Q: What surface of the target does this binder cover?

A: It covers a mostly helical face of a Sel1 domain-containing protein from Commensalibacter, where hydrophobic side chains lie among charged ones. All structures and binding changes here are a model's predictions, not measurements.

Q: The target sequence is: MKLSKYILIVSFCVIFYAPNLFADDTNQLNLTELKQKAIQGDTTAQTTLGDLYKQGKGVPQDYAKYIEWYTKSNKKLGTSINIGLTKIYFKGKNLPQDYIDAAEKGDIKVQMLLGMLYSKGEDVPKDYTQAVKWYTKAADQGNKDAQVLLGIIYEDGEGIPQDYAKALEWYTKAADQDDKDAQILLGSMYRYGKGVPKDSSKALEWYRKVADQGYQEIQYMITVMPQE

The starting minibinder is: MREELIRRLKPRGYRLLRYIFRENGESSDEIRKLRAYRIFEAFVEDRPGLNKEEAYRIFEEVYREFQEEFVDRAFRRFVERD

The predicted pose of the binder on its target:
């Protein structure tokens, strides 16, 4: 049973990645090369390095560095911890003003970041009025995420008055841009009669449009859920 | 009956997350999670015996497991590229 020693070493290295476990200076060199590429602006290297810091594979776990590298790459951030560490980065001197200036000049990514920062409230006091302000600027520029998020915010009514009419308006704008999630959520508003009379036929029309676009996981949910 | 409903919901929540995260690749993880949760909630909203807080707890459990698998796959692909 010589295989068990080999499998144990390989499995341990793969799961908890540590370049030293291969006993090979090439692994040390690859991490150094990865860091150099990330510093030079290689977005794949930046997200890869961020993932290593998130899981603590080959480096000590460090969520701040995970967020820093993902932010530099302009790739999406995945958690409220990520937003929190972005706020910590903002506290580092005049960075908030530079971001506010960029958002006012129409930078959609910064507008979305500010909207998320205020809507979560984990790093600054929650302020849905500010969140709606920044999301609306991004949504007016056609950003589908902002349009969907505004729909969710107005449908939920947390921190601002619930307004199904505005939720419908924003979901419709995203759905008109072929946003499949917005089309499903519009269908659900008709299914439950939120801001419109309950209308199962209209709900089904929206759900079918998503299914016709090949959104098979939602097709299963639509078809099977009533049978549960 | 409640435990049976939860047992059926978890695999569907996982498949919803996998699809939304794949198909909304330009969106942040937080946005994709919010999209997925709102859709998950919409399909269970009228189910008896499942309140909003419990639906959220089920979704959060599935999301945490999904997030761990997603990061592991990205790391394996990086290792295999070299």
């Amino acid at each position: 049973m010589k295989l068990s020693k080999y499998i144990l070493i390989v499995s341990f290295c793969v799961i908890f990645y540590a370049p030293n476990l291969f006993a090979d200076d090439t692994n040390q060199l690859n991490l150094t090369e990865l860091k150099q590429k990330a510093i030079q602006g290689d977005t794949t290297a930046q997200t890869t390095l961020g993932d290593l810091y998130k899981q603590g594979k080959g480096v000590p776990q460090d969520y701040a560095k995970y967020i820093e590298w993902y932010t530099k790459s302009n790739k999406k951030l995945g958690t409220s911890i990520n937003i929190g560490l972005t706020k910590i980065y903002f506290k580092g001197k005049n960075l908030p003003q530079d971001y506010i200036d960029a958002a006012e000049k129409g930078d959609i990514k910064v507008q979305m970041l500010l909207g998320m920062l205020y809507s979560k409230g984990e790093d600054v006091p929650k302020d849905y009025t500010q969140a709606v302000k920044w999301y609306t600027k991004a949504a007016d520029q056609g950003n589908k995420d902002a349009q969907v998020l505004l729909g969710i915010i107005y449908e939920d009514g947390e921190g601002i008055p619930q307004d199904y009419a505005k939720a419908l308006e924003w979901y419709t704008k995203a759905a008109d841009q072929d946003d499949k999630d917005a089309q499903i959520l519009l269908g659900s508003m008709y299914r439950y009669g939120k801001g419109v009379p309950k209308d199962s036929s209209k709900a089904l029309e929206w759900y079918r449009k998503v299914a016709d676009q090949g959104y098979q996981e939602i097709q299963y949910m639509i078809t099977v859920m009533p049978q549960e | 009956m409640r435990e049976e409903l939860i047992r059926r919901l978890k695999p569907r929540g996982y498949r919803l997350l996998r699809y939304i995260f794949r198909e909304n690749g330009e969106s942040s993880d937080e946005i994709r999670k919010l999209r997925a949760y709102r859709i998950f909630e919409a399909f269970v909203e009228d189910r008896p015996g499942l309140n909003k807080e419990e639906a959220y707890r089920i979704f959060e459990e599935v999301y945490r497991e999904f997030q761990e698998e997603f990061v592991d796959r990205a790391f394996r692909r990086f290792v295999e590229r070299d």

The binder has 82 residues, so any higher number belongs to the target. What does L16F+F21L+I31M do?

A: Binder Leu16 grazes Ile218, Phe21 has no steady partner, and Ile31 rests against target Met116, Asp145 and Leu149. The design comes out far behind the start in the prediction. No reliable bound arrangement emerges, so contacts cannot explain the loss.

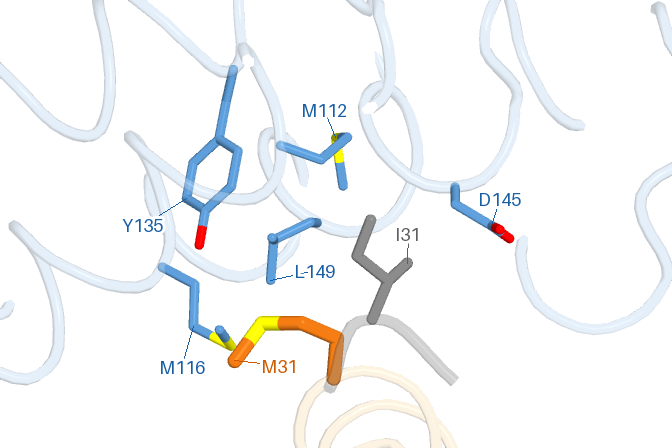
I31M is shown near target Met116, Asp145 and Leu149, with the old side chain gray, the new one orange and target residues blue. Throughout, dashed lines are the polar contacts of just the one model drawn; only those that persist from model to model count as bonds in the text.

Q: What about I20L+S27G+E45M?

A: Binder Ile20 brushes Asp181, Ser27 hydrogen-bonds to Asp145, and Glu45 lies against Tyr192 while pairing with Lys194. The set is computed to be unfavorable. The binder shifts, and neither Gly27 nor Met45 holds a contact, so the missing polar links may be the cost.

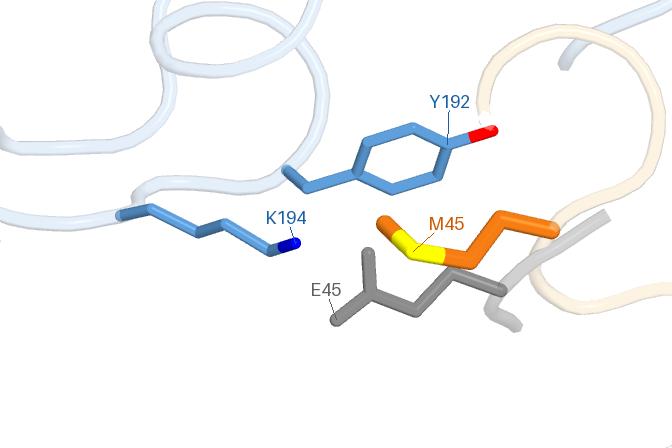
E45M is shown with target Tyr192 and Lys194.

Q: And F43L+Y63R+F75A?

A: Binder Phe43 sits against Ile218 and Met221, Phe75 meets the target's Tyr17, and Tyr63 has no steady partner. This design falls behind the start in the prediction. In a shifted pose, Leu43 only skims the target and Ala75 loses contact, suggesting that the smaller side chains bury too little surface.

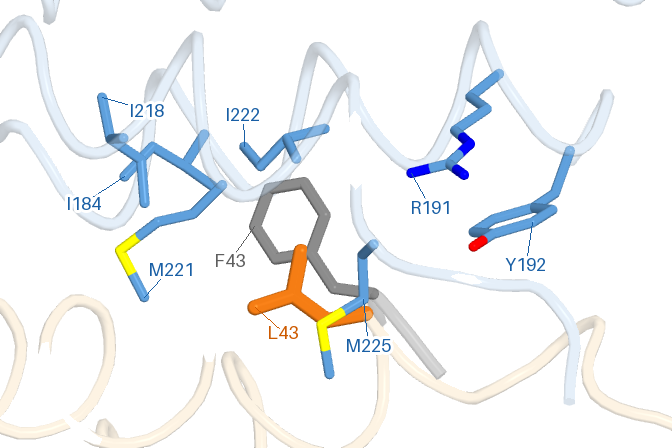
F43L appears among target Tyr192, Ile218 and Met221.

Q: How does E30F+F78E fare?

A: Binder Glu30 forms a salt bridge with Lys120, while Phe78 makes no lasting contact. The pair is computed to be favorable and becomes the running best. The binder moves, with Phe30 against Met116 and Lys120, and Glu78 against the target's Ile39. A ring covering methionine and lysine's hydrocarbon stem may outweigh an exposed salt bridge, though either edit could be responsible.

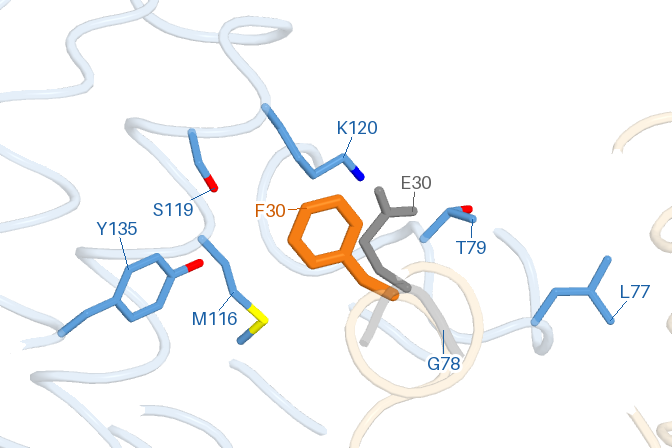
E30F is shown beside target Met116 and Lys120.

Q: What happens with Y19E+R38V on that design?

A: Binder Tyr19 leans on Tyr215, and Arg38 lies across Ile152 and Leu185 to pair with Glu155. The result is computed to be strongly unfavorable, without a dependable pose. Valine cannot supply arginine's reach or charge, which may matter, but Glu19 could also contribute.

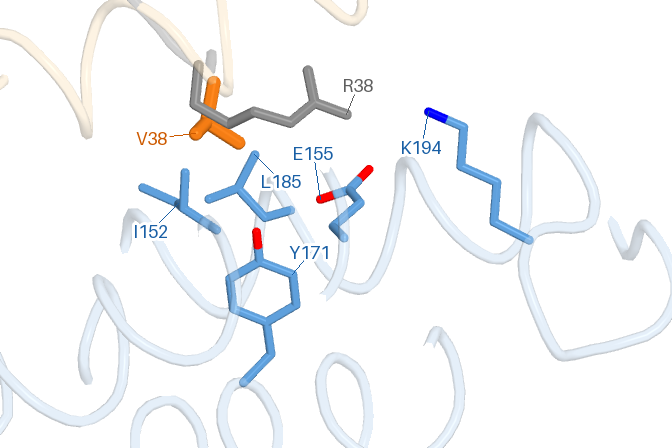
R38V is laid onto the earlier design's pose, near target Ile152, Glu155 and Leu185.

Q: And R12L+R38D+I39V?

A: Binder Arg12 pairs with Glu217 and touches Tyr220, Arg38 pairs with Glu155, and Ile39 nestles against Asp181, Ile184 and Leu185. In the prediction this lands far behind the running best. Its placement is uncertain, but Asp38 could repel Glu155, and the shorter Val39 could leave a gap.

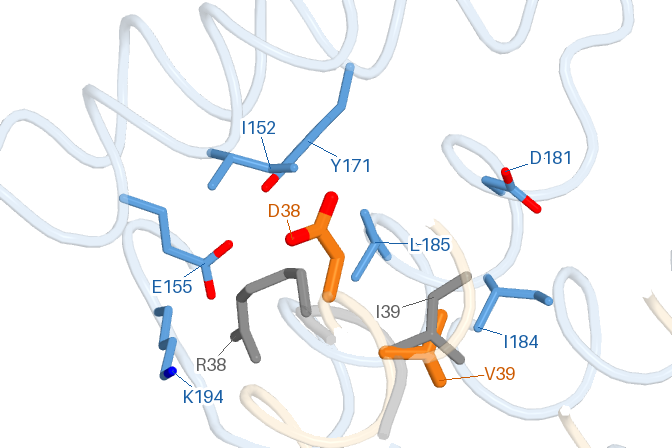
R38D+I39V is overlaid on the earlier pose, with target Glu155, Ile184 and Leu185.

Q: What does Y19F+R35W give?

A: Binder Tyr19 touches Tyr215, while Arg35 rests on Val148 and forms salt bridges with Asp145, Asp179 and Asp181. The pair is computed to be very unfavorable, and no convincing complex forms. A bulky, neutral tryptophan probably suits that acidic cluster poorly.

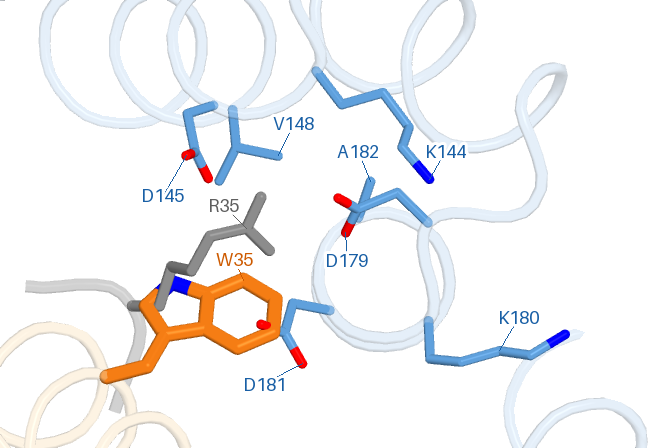
R35W is placed on the earlier pose, near target Asp145, Asp179 and Asp181.

Q: What about Y19Q+E23N+R47I?

A: Binder Tyr19 contacts Tyr215, Glu23 has no steady partner, and Arg47 hydrogen-bonds to Tyr220. This design comes out ahead in the prediction, and all three edits carry forward. The pose adjusts: Gln19 still meets Tyr215, Asn23 touches and hydrogen-bonds to it, Ile47 loses contact, and Phe43 reaches Ile184. The added contacts may outweigh the lost bond, but no edit is isolated.

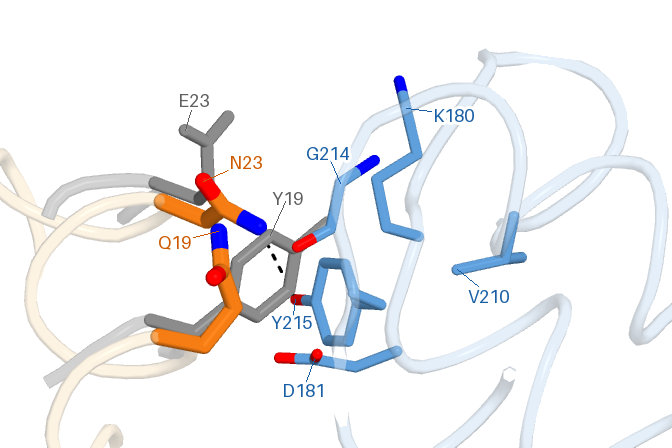
Y19Q+E23N is shown with target Asp181, Gly214 and Tyr215.

Q: How does L16Y+S28Y+F30L compare?

A: Binder Leu16 grazes Glu217, Ser28 grazes Met116, and Phe30 covers Met116 and Lys120. The prediction puts it far behind the running best, with no trustworthy pose. The two tyrosines might crowd the interface, or Leu30 might cover its patch less well.

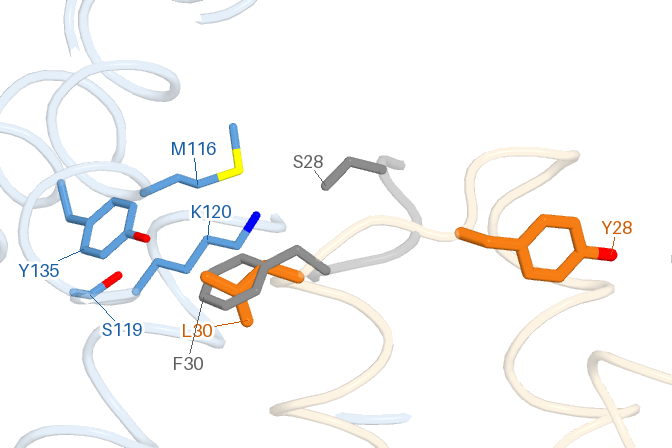
F30L+S28Y is laid onto the earlier pose, beside target Met116 and Lys120.

Q: And S27K+F30Y+D46T?

A: Binder Ser27 hydrogen-bonds to Asp145, Phe30 lies on Met116 and Lys120, and Asp46 pairs with Arg191 while touching Tyr192. The combination is computed to be strongly unfavorable. Yet Lys27 gains a salt bridge to Asp145, and Tyr30 adds hydrogen bonds to Ser119 and the Lys120 backbone. Losses may outweigh these: Thr46 lacks the salt bridge, Ile31 leaves Leu149, and Phe43 leaves Ile184.

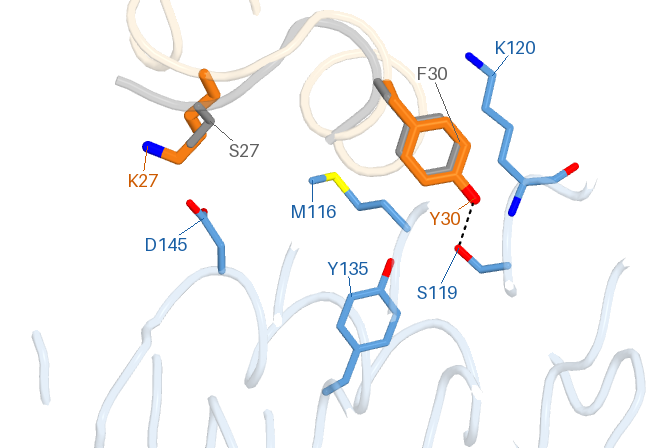
F30Y+S27K appears with target Met116, Ser119, Lys120 and Asp145.

Q: What comes of R15L+I31L+R38Y?

A: Binder Arg15 pairs with Glu217 and Arg38 with Glu155, while Ile31 touches Met116, Asp145 and Leu149. This one comes out far behind in the prediction. The binder repositions, Leu31 misses Met116, and Tyr38 keeps only Ile152. Losing both salt bridges plausibly costs more than new packing, such as Leu15 on Tyr220, returns.

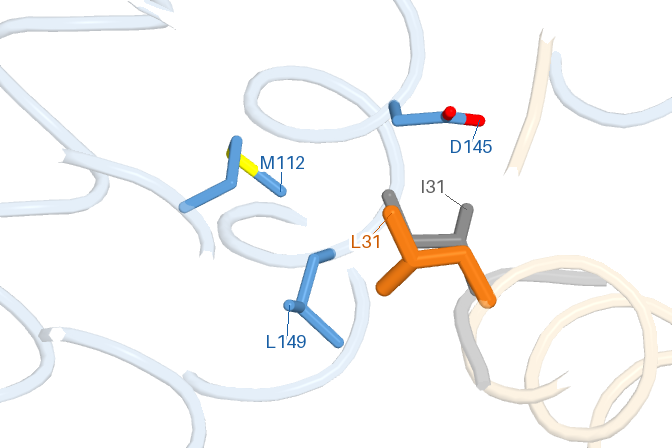
I31L is shown near target Met112, Asp145 and Leu149, with the old binder laid onto the new pose.

Q: What about P11E+G25P+L34I?

A: Binder Pro11 and Gly25 have no steady target contact, and Leu34 touches Leu149. The set is computed to be favorable and becomes the running best. Ile34 spans Leu149 and Ile152, and Leu16 meets Tyr215 as Asn23 lets go of it. Fuller hydrophobic packing may help, although Glu11 and Pro25, still without partners, could act through the binder's own shape.

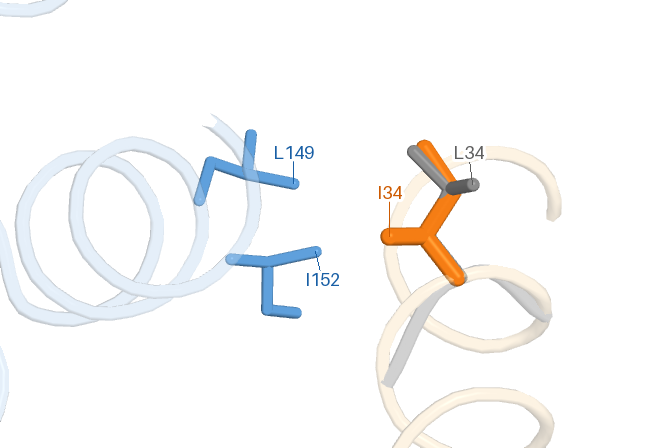
L34I is shown with target Leu149 and Ile152.

Q: How does I31R+I34A+E45W do?

A: Binder Ile31 and Ile34 together cover Met116, Leu149 and Ile152, and Glu45 meets Tyr192 and Lys194. It is computed to be highly unfavorable. Arg31 gains a salt bridge to Asp145, but Ala34 and Trp45 make only glancing contact. Thinner packing and the lost Lys194 pairing are likely costs.

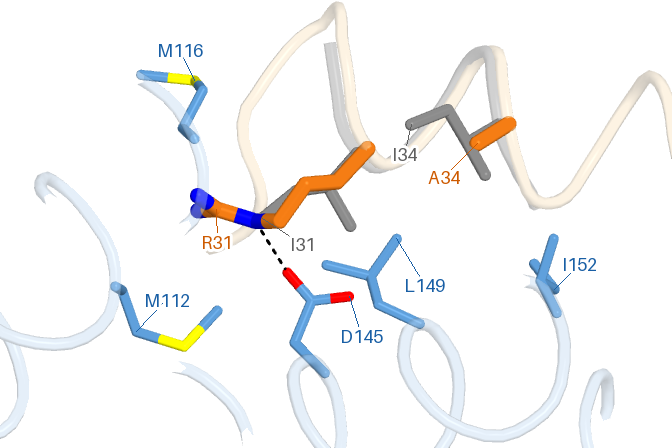
I31R+I34A appears among target Met116, Asp145, Leu149 and Ile152.

Q: And R12L+Q19K+R38K?

A: Binder Arg12 engages Glu217 and Tyr220, Gln19 meets Tyr215 and the Gln216 backbone, and Arg38 pairs with Glu155. The design comes out about level in the prediction, so the running best stays. Lys38 keeps the packing and pairs with Glu155 and Asp156, Leu12 rests on Tyr220 and Met221, and Lys19 pairs with Glu217. Lysine seems able to fill arginine's role at 38, though gains and losses could be cancelling.

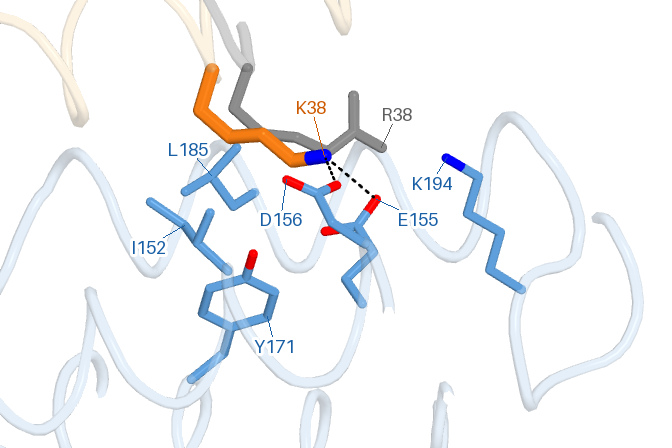
R38K is shown with target Ile152, Glu155, Asp156 and Leu185.

Q: What does R15L+S27D+R35M do?

A: Binder Arg15 pairs with Glu217, Ser27 bonds to Asp145, and Arg35 engages the aspartate cluster. The edits are computed to be very unfavorable, leaving no credible pose. Removing two positive charges and adding a negative one probably works against this acidic surface.

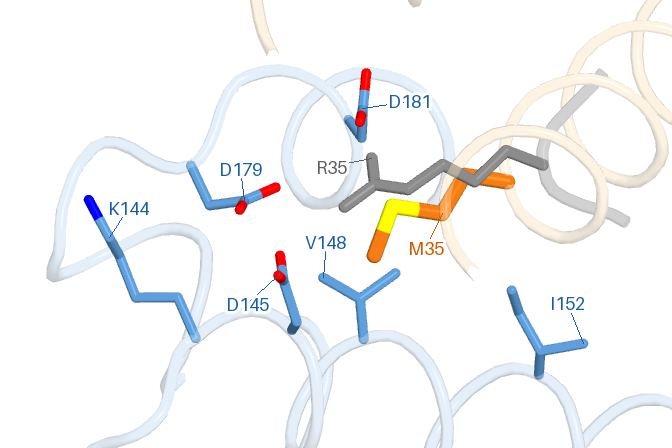
R35M is shown near target Asp145, Val148, Asp179 and Asp181.

Q: What about R35H+A42W?

A: Binder Arg35 pairs with Asp145, Asp179 and Asp181, and the Ala42 backbone hydrogen-bonds to Tyr192. The design falls far behind in the prediction. In an altered pose, Trp42 touches Ile184, Ser188, Tyr192 and Met221, and His35 hydrogen-bonds to Asp181, but the salt bridges from positions 35 and 45 disappear. Added bulk apparently does not replace those charge pairs.

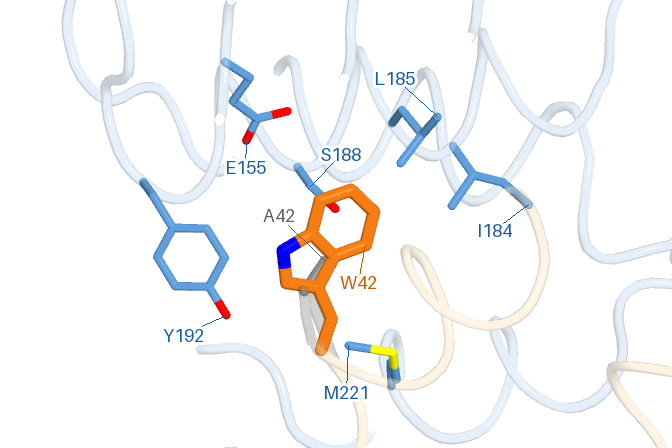
A42W appears among target Ile184, Ser188, Tyr192 and Met221.

Q: Which design is best overall?

A: The one combining E30F+F78E, Y19Q+E23N+R47I and P11E+G25P+L34I. It comes out far ahead of the start in the prediction, with a confidently modelled interface.

Its sequence is: MREELIRRLKERGYRLLRQIFRNNPESSDFIRKIRAYRIFEAFVEDIPGLNKEEAYRIFEEVYREFQEEFVDRAFRREVERD

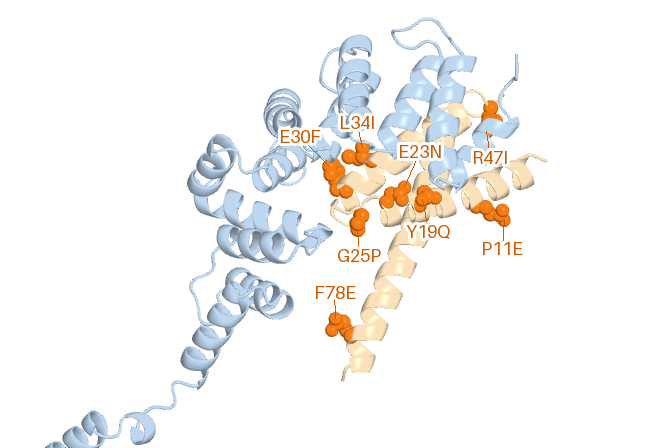
The whole final complex shows the target pale blue, the binder pale orange, and side chains that differ from the start as orange spheres.

Q: So what does this target want from a binder?

A: The predictions favor a second helix that combines long positive side chains with fitted hydrophobic ones, though grouped edits make each position's role an inference. Binder position 35 favors arginine against Asp145, Asp179 and Asp181, while 38 takes arginine or apparently lysine toward Glu155. Isoleucines at 31, 34 and 39 cover the surface around Leu149, Ile152 and Leu185. Phenylalanines flank them, at 30 against Met116 and at 43 against Ile218 and Met221.

Around that core, the favored binder keeps Ser27 bonded to Asp145, acidic residues at 45 and 46 facing Lys194 and Arg191, and positive charge on the first helix near Glu217. The predictions argue against removing the charge at 35 or 38, replacing Ile31, shrinking the hydrophobic side chains, or giving up established contacts simply to add new ones.